User: The target is a bacterial translation elongation factor-like protein, or possibly one domain of it.

Target sequence: MAQKTLGQVTHYYDHVGVAVIKLSKGASLKKGDKVQIKGHTTDFSQNVGSLQVDHKDVESVKASDDFGMKVDQKVREGDQILTAA

Starting antibody Fv, numbered sequentially along each chain: VH: QITLKESGPTLVKPTQTLTLTCTFSGFSLTTGLKVVSWIRQPPGKALEWLASILSDGDKLNNPSLKSRLTVTKDTSKNQVVLTMTNMDPVDTATYYCARESFIRGIFAGFGVWGQGTLVTVSS VL: DIQMTQSPSSLSTSVGDRVTITCRASQGIYSDLAWYQQKPGKAPKLLIYAASRLHSGVASRFSGSGSGTDFTFTISSLQPEDVATYFCQQLHSRPTTFGQGTKLEIK

In silico complex, binder last:
């Protein structure tokens, strides 16, 4: 199955290891999904853990949501979020 | 309503180990992007971040103190515990626990604090 | 570590005056900056986050601006209840660090 671009990293909080992600139009993520995060200095896969929107735990997020994701390694602005192959 | 409260000894002798407990209510530290942190403030001085523990169990320590610090959680009791070894008079401070907030894709800092507990380290 | 330097260290002014406090980061922190108010014997209270966003329940006379390394906190019209120490915090890099504070008093 071909990989799809789900979104990109727009900010990274090093102090807690959290990336802010903007999803592409029509894309979604849900708890338990596996994603690849890829850029110039970044290439790794991880599972999507807990998701939070406006102080509430949610099972999924869409392009209209402002959300962050705990990442397993440092990421940079512009790194892509891809579906796992 | 979210609350946090620090408990533990208020007087510790030099070289002893300090153990502080943060008991919280109104949220659980099991899911989401929730972070409970320990911060101290020496009298008349700036705040200093010590350690944090996240919902996923990840633990973060201030590198300048990391060999002295242990942070753990007991999610069934809604507690976070800080242990700090080899206490010295310079460690005299008010110790706070606080929750970091993630608001609309932004970490906003410490939105909810305990009242703090003064720990004096003296012979 | 990123050091946060505030100016001035103390300030005495009159009710109704405009108050300006600055905070400088030793390295770029984007807009990952919060401002706090702390009254004697109390825990800090979050006022501003992301450099310029007002935290819930905070009076609109408080504001913040800046990005990168230079940040400004403003009280548009000082009220008696605003007597406190104010300090900034960078939330970009570990360890997260705080400014030394600015003590605000009324003449």
């Amino acid at each position: 199955m071909a990989q799809k671009t789900l979104g990109q990293v727009t900010h990274y909080y090093d102090h807690v290891g959290v990336a802010v992600i903007k999803l592409s139009k029509g894309a979604s993520l849900k708890k338990g999904d596996k994603v690849q995060i890829k850029g110039h200095t970044t290439d790794f896969s991880q599972n999507v853990g807990s998701l939070q929107v406006d102080h509430k735990d949610v099972e999924s997020v869409k392009a209209s949501d402002d959300f962050g994701m705990k990442v397993d390694q440092k990421v940079r602005e512009g790194d892509q979020i891809l579906t796992a192959a | 309503q979210i609350t946090l409260k620090e408990s533990g000894p208020t007087l510790v002798k030099p070289t002893q180990t300090l153990t502080l407990t943060c008991t919280f209510s109104g949220f659980s530290l099991t899911t989401g992007l929730k972070v409970v942190s320990w911060i101290r403030q020496p009298p008349g001085k700036a705040l200093e971040w010590l350690a944090s523990i996240l919902s996923d169990g990840d633990k973060l320590n201030n590198p300048s103190l990391k060999s002295r610090l242990t942070v753990t959680k007991d999610t069934s009791k809604n507690q976070v515990v800080l242990t700090m070894t080899n206490m010295d008079p310079v460690d005299t401070a008010t110790y706070y626990c606080a929750r970091e907030s993630f608001i609309r894709g932004i970490f906003a800092g410490f939105g909810v604090w305990g009242q703090g507990t003064l720990v004096t380290v003296s012979s | 570590d990123i050091q946060m330097t505030q100016s001035p260290s103390s300030l005495s002014t009159s009710v109704g005056d405009r108050v300006t406090i600055t905070c400088r980061a030793s390295q770029g922190i984007y807009s990952d900056l919060a401002w706090y108010q702390q009254k004697p014997g109390k825990a800090p209270k979050l006022l501003i986050y992301a450099a310029s966003r007002l935290h819930s329940g905070v009076a609109s006379r408080f504001s913040g601006s800046g990005s990168g390394t230079d940040f400004t906190f403003t009280i548009s019209s000082l009220q008696p209840e605003d007597v406190a120490t104010y300090f900034c915090q960078q939330l970009h890099s570990r360890p997260t660090t705080f400014g030394q504070g600015t003590k605000l008093e009324i003449k």

Advisor: Every structure and every effect on binding here is a model's prediction, with no assay behind it.

User: Take H: and L: as the antibody's heavy and light chains, and unprefixed residues as the target's. H:Gly105, in CDR-H3, only grazes Tyr13, Val20, Asp66 and Phe67. Characterise the binding outcome of H:G105A.

Advisor: Predicted binding improves, and this design becomes the current lead. H:Ala105 rests against Val20 and Asp66. Its methyl group probably fills a small gap, and it may also make the loop less flexible.

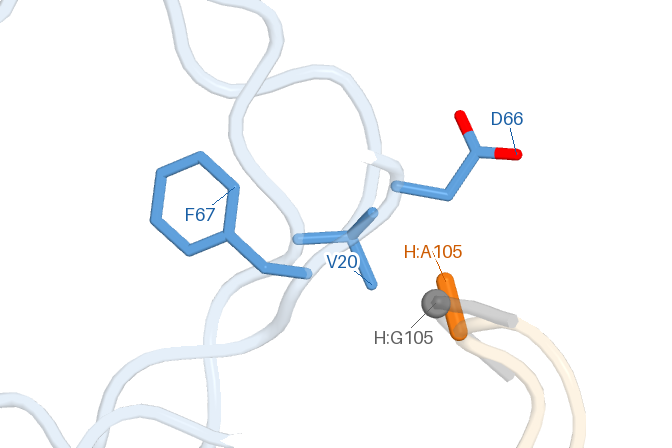
H:G105A beside Val20, Asp66 and Phe67, with the old residue gray, the new one orange and the target's residues blue. Dashes in these pictures mark polar contacts in a single prediction; a bond that most other predictions lack is treated as absent in the text.

User: In the same loop, H:Phe107 makes a backbone hydrogen bond to Tyr13 and lies against Tyr13, His15, Val16 and Val18. True or false: H:F107V makes the antibody a weaker binder.

Advisor: False; its predicted binding barely shifts, so the current lead stays. Valine keeps the hydrogen bond and packing with Tyr13 but gives up the other three contacts. Among several nearby shifts, H:Phe102 reaches Val16 and H:Arg104 forms a salt bridge with Asp66, which may offset the loss of the ring.

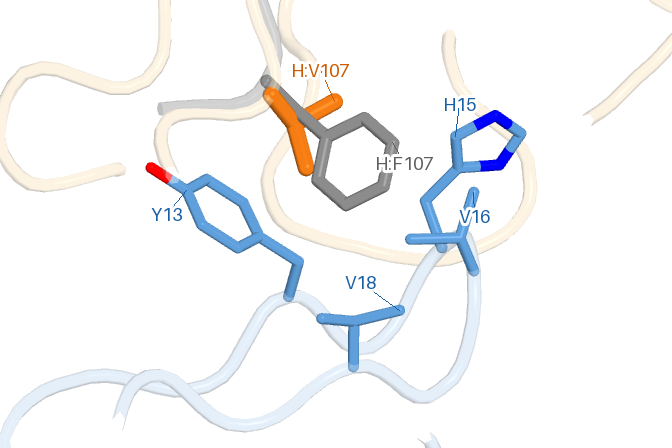
H:F107V with Tyr13, His15, Val16 and Val18.

User: Starting from that same phenylalanine, would you expect H:F107Y to loosen the antibody's hold?

Advisor: No, the modelled hold is about the same, and the edit is not kept. Tyrosine retains the backbone bond and touches Tyr13, His15 and Val16, though not Val18. All three residues share the Tyr13 contacts, which may matter more than side-chain size.

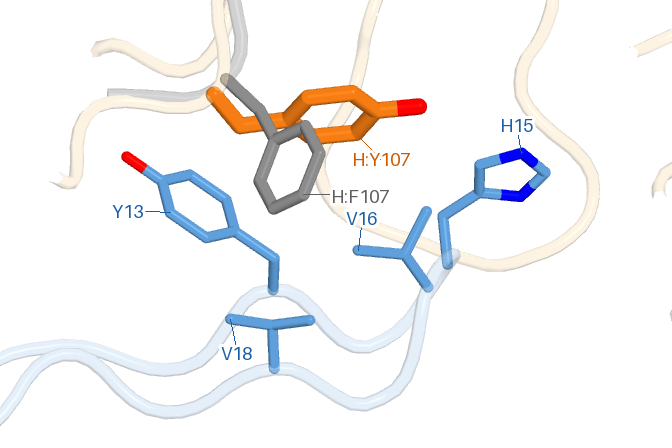
H:F107Y with Tyr13, His15, Val16 and Val18.

User: H:Leu33, in CDR-H1, sits against Val18, Gln52 and Gly68, with a backbone hydrogen bond to Gln52. Does H:L33Y leave binding intact?

Advisor: No, it severely impairs predicted binding, so leucine stays. Tyrosine keeps the Val18 and Gln52 contacts, trades Gly68 for Lys70 and hydrogen-bonds to the Val16 backbone. However, H:Leu60 loses Val16 and H:Phe107 loses Val18. The ring is probably too bulky for this spot on the target's strands and displaces its neighbours.

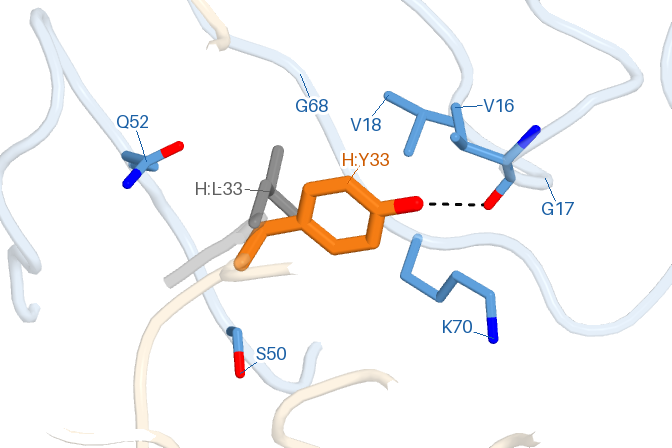
H:L33Y among Val16, Val18, Gln52, Gly68 and Lys70.

User: L:Thr96, in CDR-L3, just brushes His15. Does L:T96H give better affinity than the current lead has?

Advisor: No, predicted affinity is poorer. The new histidine does pack against His15, and H:Arg104 gains a backbone hydrogen bond to Asp54. Yet L:Arg94 loses its backbone bond to Asp14, H:Leu60 leaves Val16 and H:Ile103 leaves His55. Making room for the ring seems to disturb the wider fit.

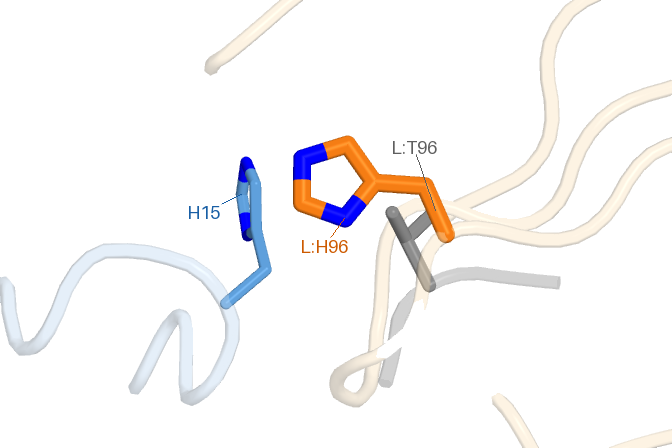
L:T96H next to His15.

User: In CDR-H3, H:Glu100 hydrogen-bonds to His15, while H:Phe102 touches Gly68 and makes a backbone hydrogen bond to His55. In CDR-L1, L:Asp32 hydrogen-bonds to His11 and contacts both His11 and Tyr13. How does H:E100Q/H:F102P/L:D32R affect binding?

Advisor: Predicted binding is greatly impaired, and none of these edits is kept. The model cannot place the antibody reliably, so there are no new contacts to interpret. Proline could distort the loop, and arginine brings bulk and a reversed charge beside His11, but no single edit can be blamed.

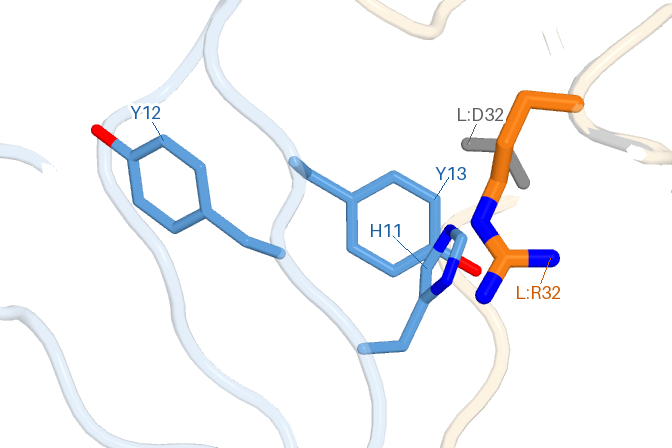
L:D32R near His11, Tyr12 and Tyr13, with the variant overlaid on the current lead's pose.

User: H:Leu60, in CDR-H2, leans on Val16. True or false: H:L60G weakens binding.

Advisor: True, it is predicted to weaken. Glycine makes no lasting contact with the target. The likely cost is the loss of nonpolar cover for Val16, perhaps along with a looser backbone.

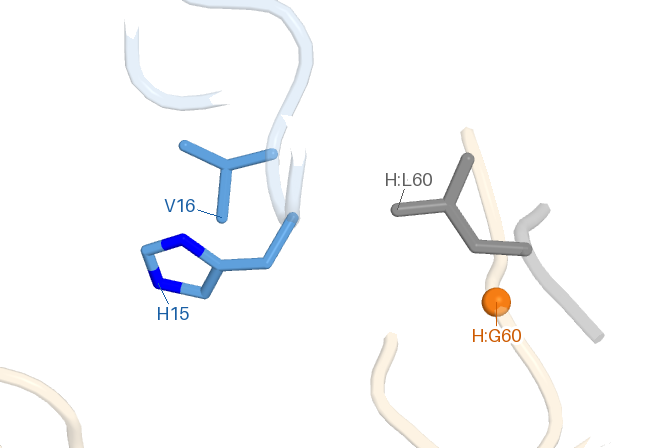
H:L60G beside His15 and Val16.

User: L:His92, in CDR-L3, forms backbone-to-backbone hydrogen bonds with Asp14 and His15. Would you expect L:H92L to loosen the hold?

Advisor: No, the computed hold is essentially unchanged, and the current lead stands. Leucine keeps both bonds, plausibly because neither uses the side chain. Elsewhere, L:Thr96 gains a backbone hydrogen bond to His15, while some packing against Val18, Gly68 and Glu77 is lost.

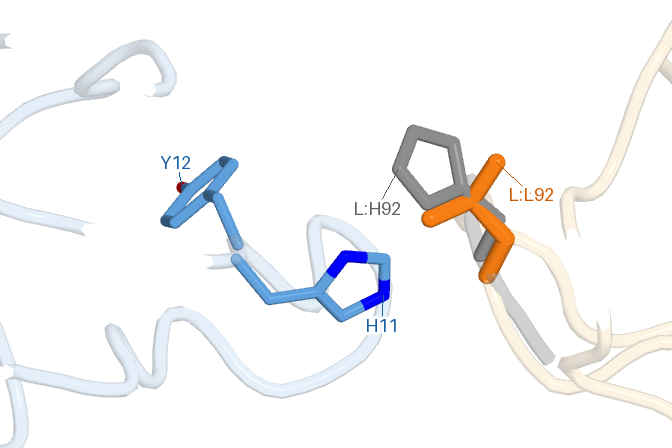
L:H92L near His11 and Tyr12.

User: H:Lys34, in CDR-H1, makes only glancing contact with Asp57 in the current lead. Does H:K34R leave binding intact?

Advisor: Yes, and it improves it in the prediction, so H:K34R joins H:G105A in the current lead. Arginine forms a salt bridge with Asp57, although H:Phe102 loses Gly68 and H:Ile103 loses His55. The charge is the same as lysine's, so the gain probably comes from longer reach and a flat guanidinium group that pairs well with a carboxylate.

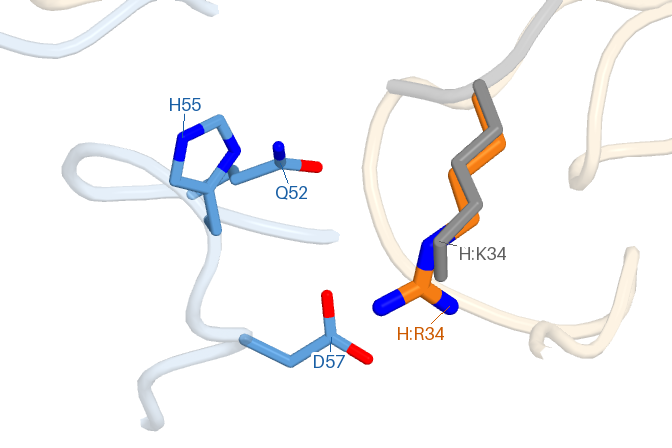
H:K34R with Gln52, His55 and Asp57.

User: H:Ser101, in CDR-H3, has no consistent contact with the target. Does H:S101L give better affinity than the current lead has?

Advisor: No, expected affinity is about equal, and serine stays. Leucine finds no stable partner either. H:Thr31 picks up packing with Asp57 and H:Val35 loses Val16, but the added nonpolar bulk apparently has no target surface to cover.

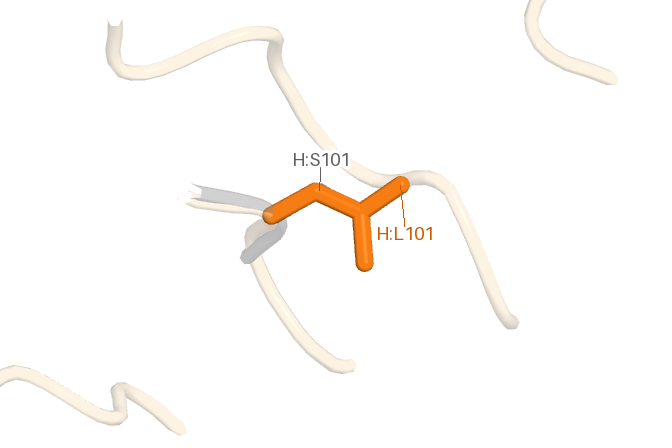
H:S101L, with no target residue near enough to draw.

User: In the current lead, H:Leu60 only skims His15 and Val16. Characterise the binding outcome of H:L60V.

Advisor: Modelled binding is impaired. Valine keeps just a faint touch on His15 and no longer reaches Val16. Such light contacts explain the drop only partly, but together with the glycine result it suggests that leucine's length matters.

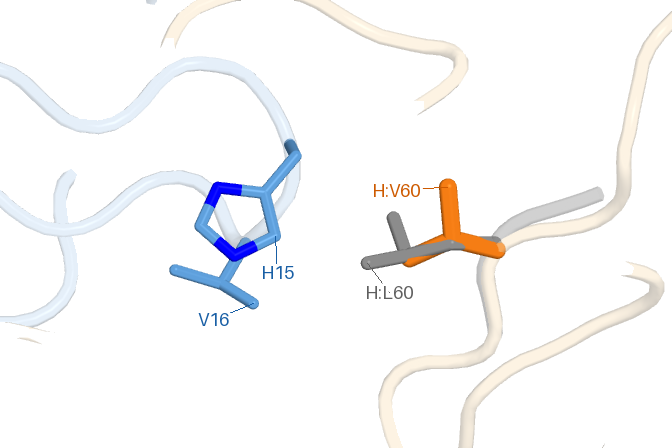
H:L60V beside His15 and Val16.

User: H:Glu100 still hydrogen-bonds to His15. True or false: H:E100L makes the antibody a weaker binder.

Advisor: False; computed binding hardly moves, and the current lead is retained. Leucine packs against His15 instead. H:Arg34 gains a hydrogen bond to the His55 backbone, while H:Phe107 loses His15 and H:Val35 loses Val16. Nonpolar contact may roughly repay the lost hydrogen bond.

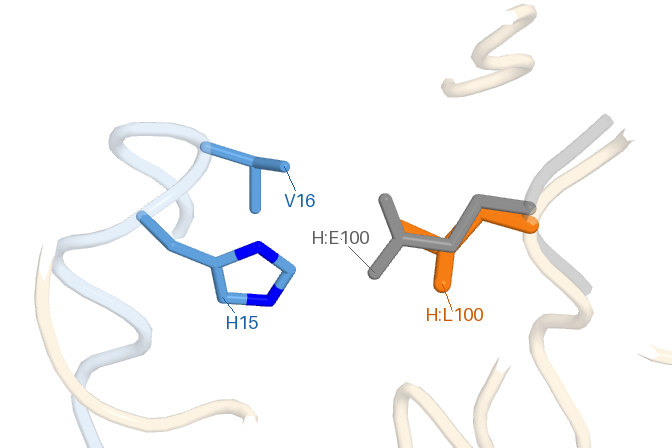
H:E100L with His15 and Val16.

User: H:Phe102 now rests on Gln52. Would you expect H:F102D to loosen the hold?

Advisor: Yes, the predicted hold loosens. Aspartate scarcely reaches Gln52 and His55, and packing is also lost between H:Leu33 and Gln52 and between H:Ala105 and Asp66. The ring probably supports the surrounding fit in a way that a short, charged side chain cannot, and nearby Asp54 may repel the new charge.

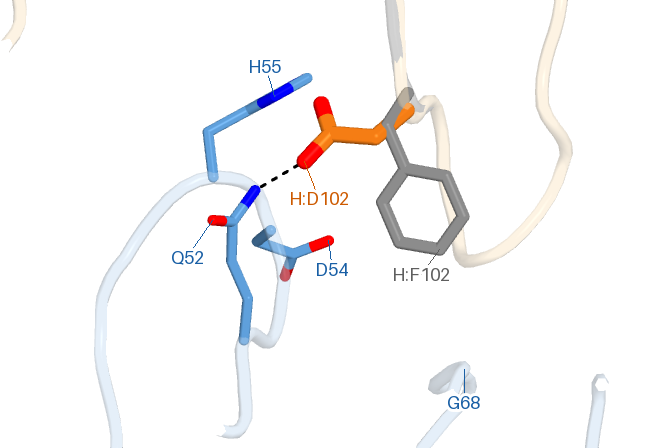
H:F102D among Gln52, Asp54, His55 and Gly68.

User: L:Tyr30, in CDR-L1, lies against His11 and Glu77. Does L:Y30S leave binding intact?

Advisor: Yes, predicted binding is essentially untouched, though the edit is not carried forward. Serine only grazes His11, and L:His92 loses its backbone bond with His15. The tyrosine's packing appears to contribute little.

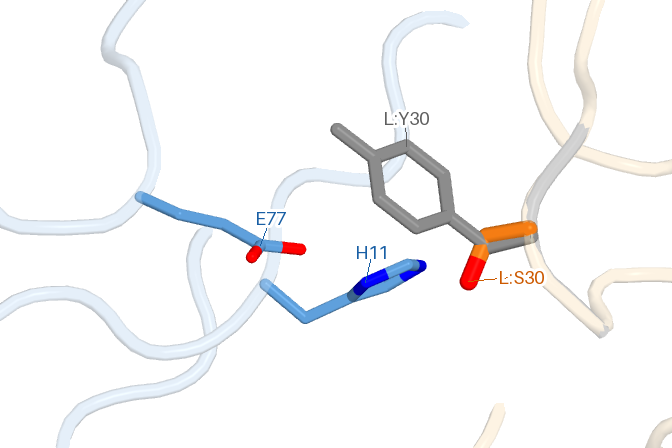
L:Y30S beside His11 and Glu77.

User: L:His92 pairs with the backbones of Asp14 and His15 in the current lead. Does L:H92K give better affinity?

Advisor: No, modelled affinity is poorer. Lysine keeps the Asp14 bond but loses the one to His15. That bond also disappears with L:Y30S at no clear cost, so it is an incomplete explanation. Since leucine is tolerated here, lysine's charge or flexibility may be the difficulty.

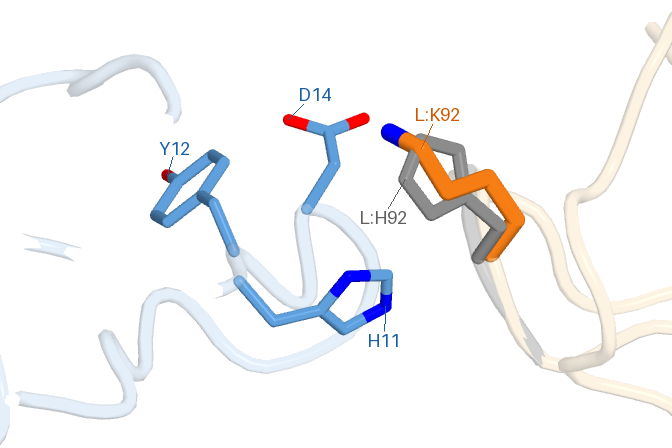
L:H92K near His11, Tyr12 and Asp14.

User: H:Glu100 hydrogen-bonds to His15, and L:His92 pairs with the Asp14 and His15 backbones. H:Phe107 has its backbone bond to Tyr13 and covers Tyr13, His15, Val16 and Val18. Characterise the binding outcome of H:E100L/H:F107V/L:H92L.

Advisor: Predicted binding improves greatly, making this the current lead. H:Leu100 lightly touches His15 and Val16, H:Val107 keeps only the Tyr13 bond and packing, and L:Leu92 keeps both backbone bonds. L:Arg94 gains a hydrogen bond to the His15 backbone, L:Thr96 packs against His15, and H:Arg104 meets Asp66. In exchange, H:Val35 loses Val16, H:Phe102 loses Gln52, and L:Leu91 loses its backbone bond to His15.

Each edit alone is about neutral, although H:F107V and L:H92L are judged without H:K34R. Together they may let the target loop around His15 settle better between the two chains. The contacts do not fully explain so large a gain, and the credit belongs to the combination.

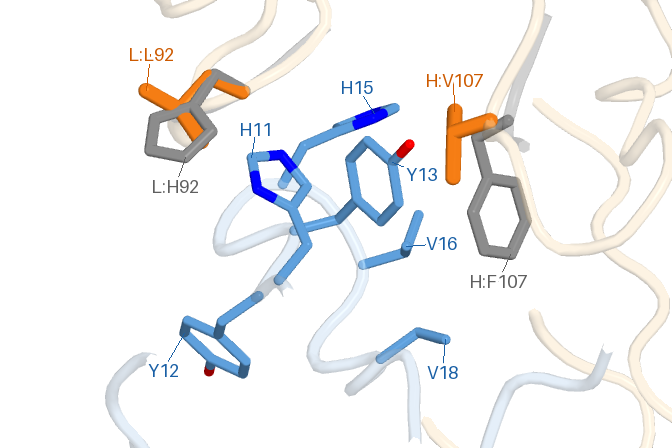
L:H92L and H:F107V with His11, Tyr12, Tyr13, His15, Val16 and Val18.

User: Which design is best overall?

Advisor: The one carrying H:K34R/H:E100L/H:G105A/H:F107V/L:H92L. It is predicted to bind far better than the starting antibody, and its interface is modelled with confidence.

Final sequence: VH: QITLKESGPTLVKPTQTLTLTCTFSGFSLTTGLRVVSWIRQPPGKALEWLASILSDGDKLNNPSLKSRLTVTKDTSKNQVVLTMTNMDPVDTATYYCARLSFIRAIVAGFGVWGQGTLVTVSS VL: DIQMTQSPSSLSTSVGDRVTITCRASQGIYSDLAWYQQKPGKAPKLLIYAASRLHSGVASRFSGSGSGTDFTFTISSLQPEDVATYFCQQLLSRPTTFGQGTKLEIK

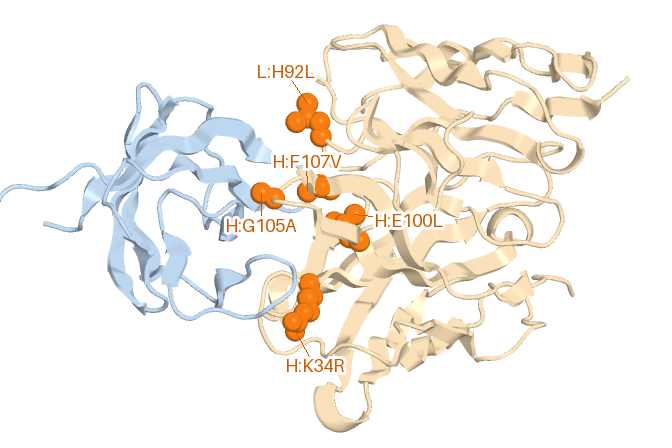
The whole final complex, with the target pale blue, the antibody pale orange and the side chains that differ from the start as orange spheres.

User: What does this target want from a binder?

Advisor: The predictions favor a close fit around the stretch from His11 to Val16. Hydrogen bonds involving backbone run from H:Val107 to Tyr13 and from L:Leu92 and L:Arg94 to Asp14 and His15, while L:Asp32 bonds to His11. Aliphatic side chains at H:100, H:107 and L:92 are favored as a set, along with a leucine at H:60 long enough to reach Val16.

On the neighbouring strands, they favor leucine at H:33 against Val18, Gln52 and Gly68, and alanine over glycine at H:105 near Val20. Charges do well with a partner: arginine outperforms lysine at H:34 opposite Asp57, and H:Asp56 and H:Asp58 pair with Lys70, though no edit tests those two.

They argue against tyrosine at H:33, histidine at L:96, shorter residues at H:60, aspartate in place of H:Phe102, lysine at L:92 and the H:E100Q/H:F102P/L:D32R combination. Positions L:30 and H:101 look more forgiving, on the evidence of one edit each.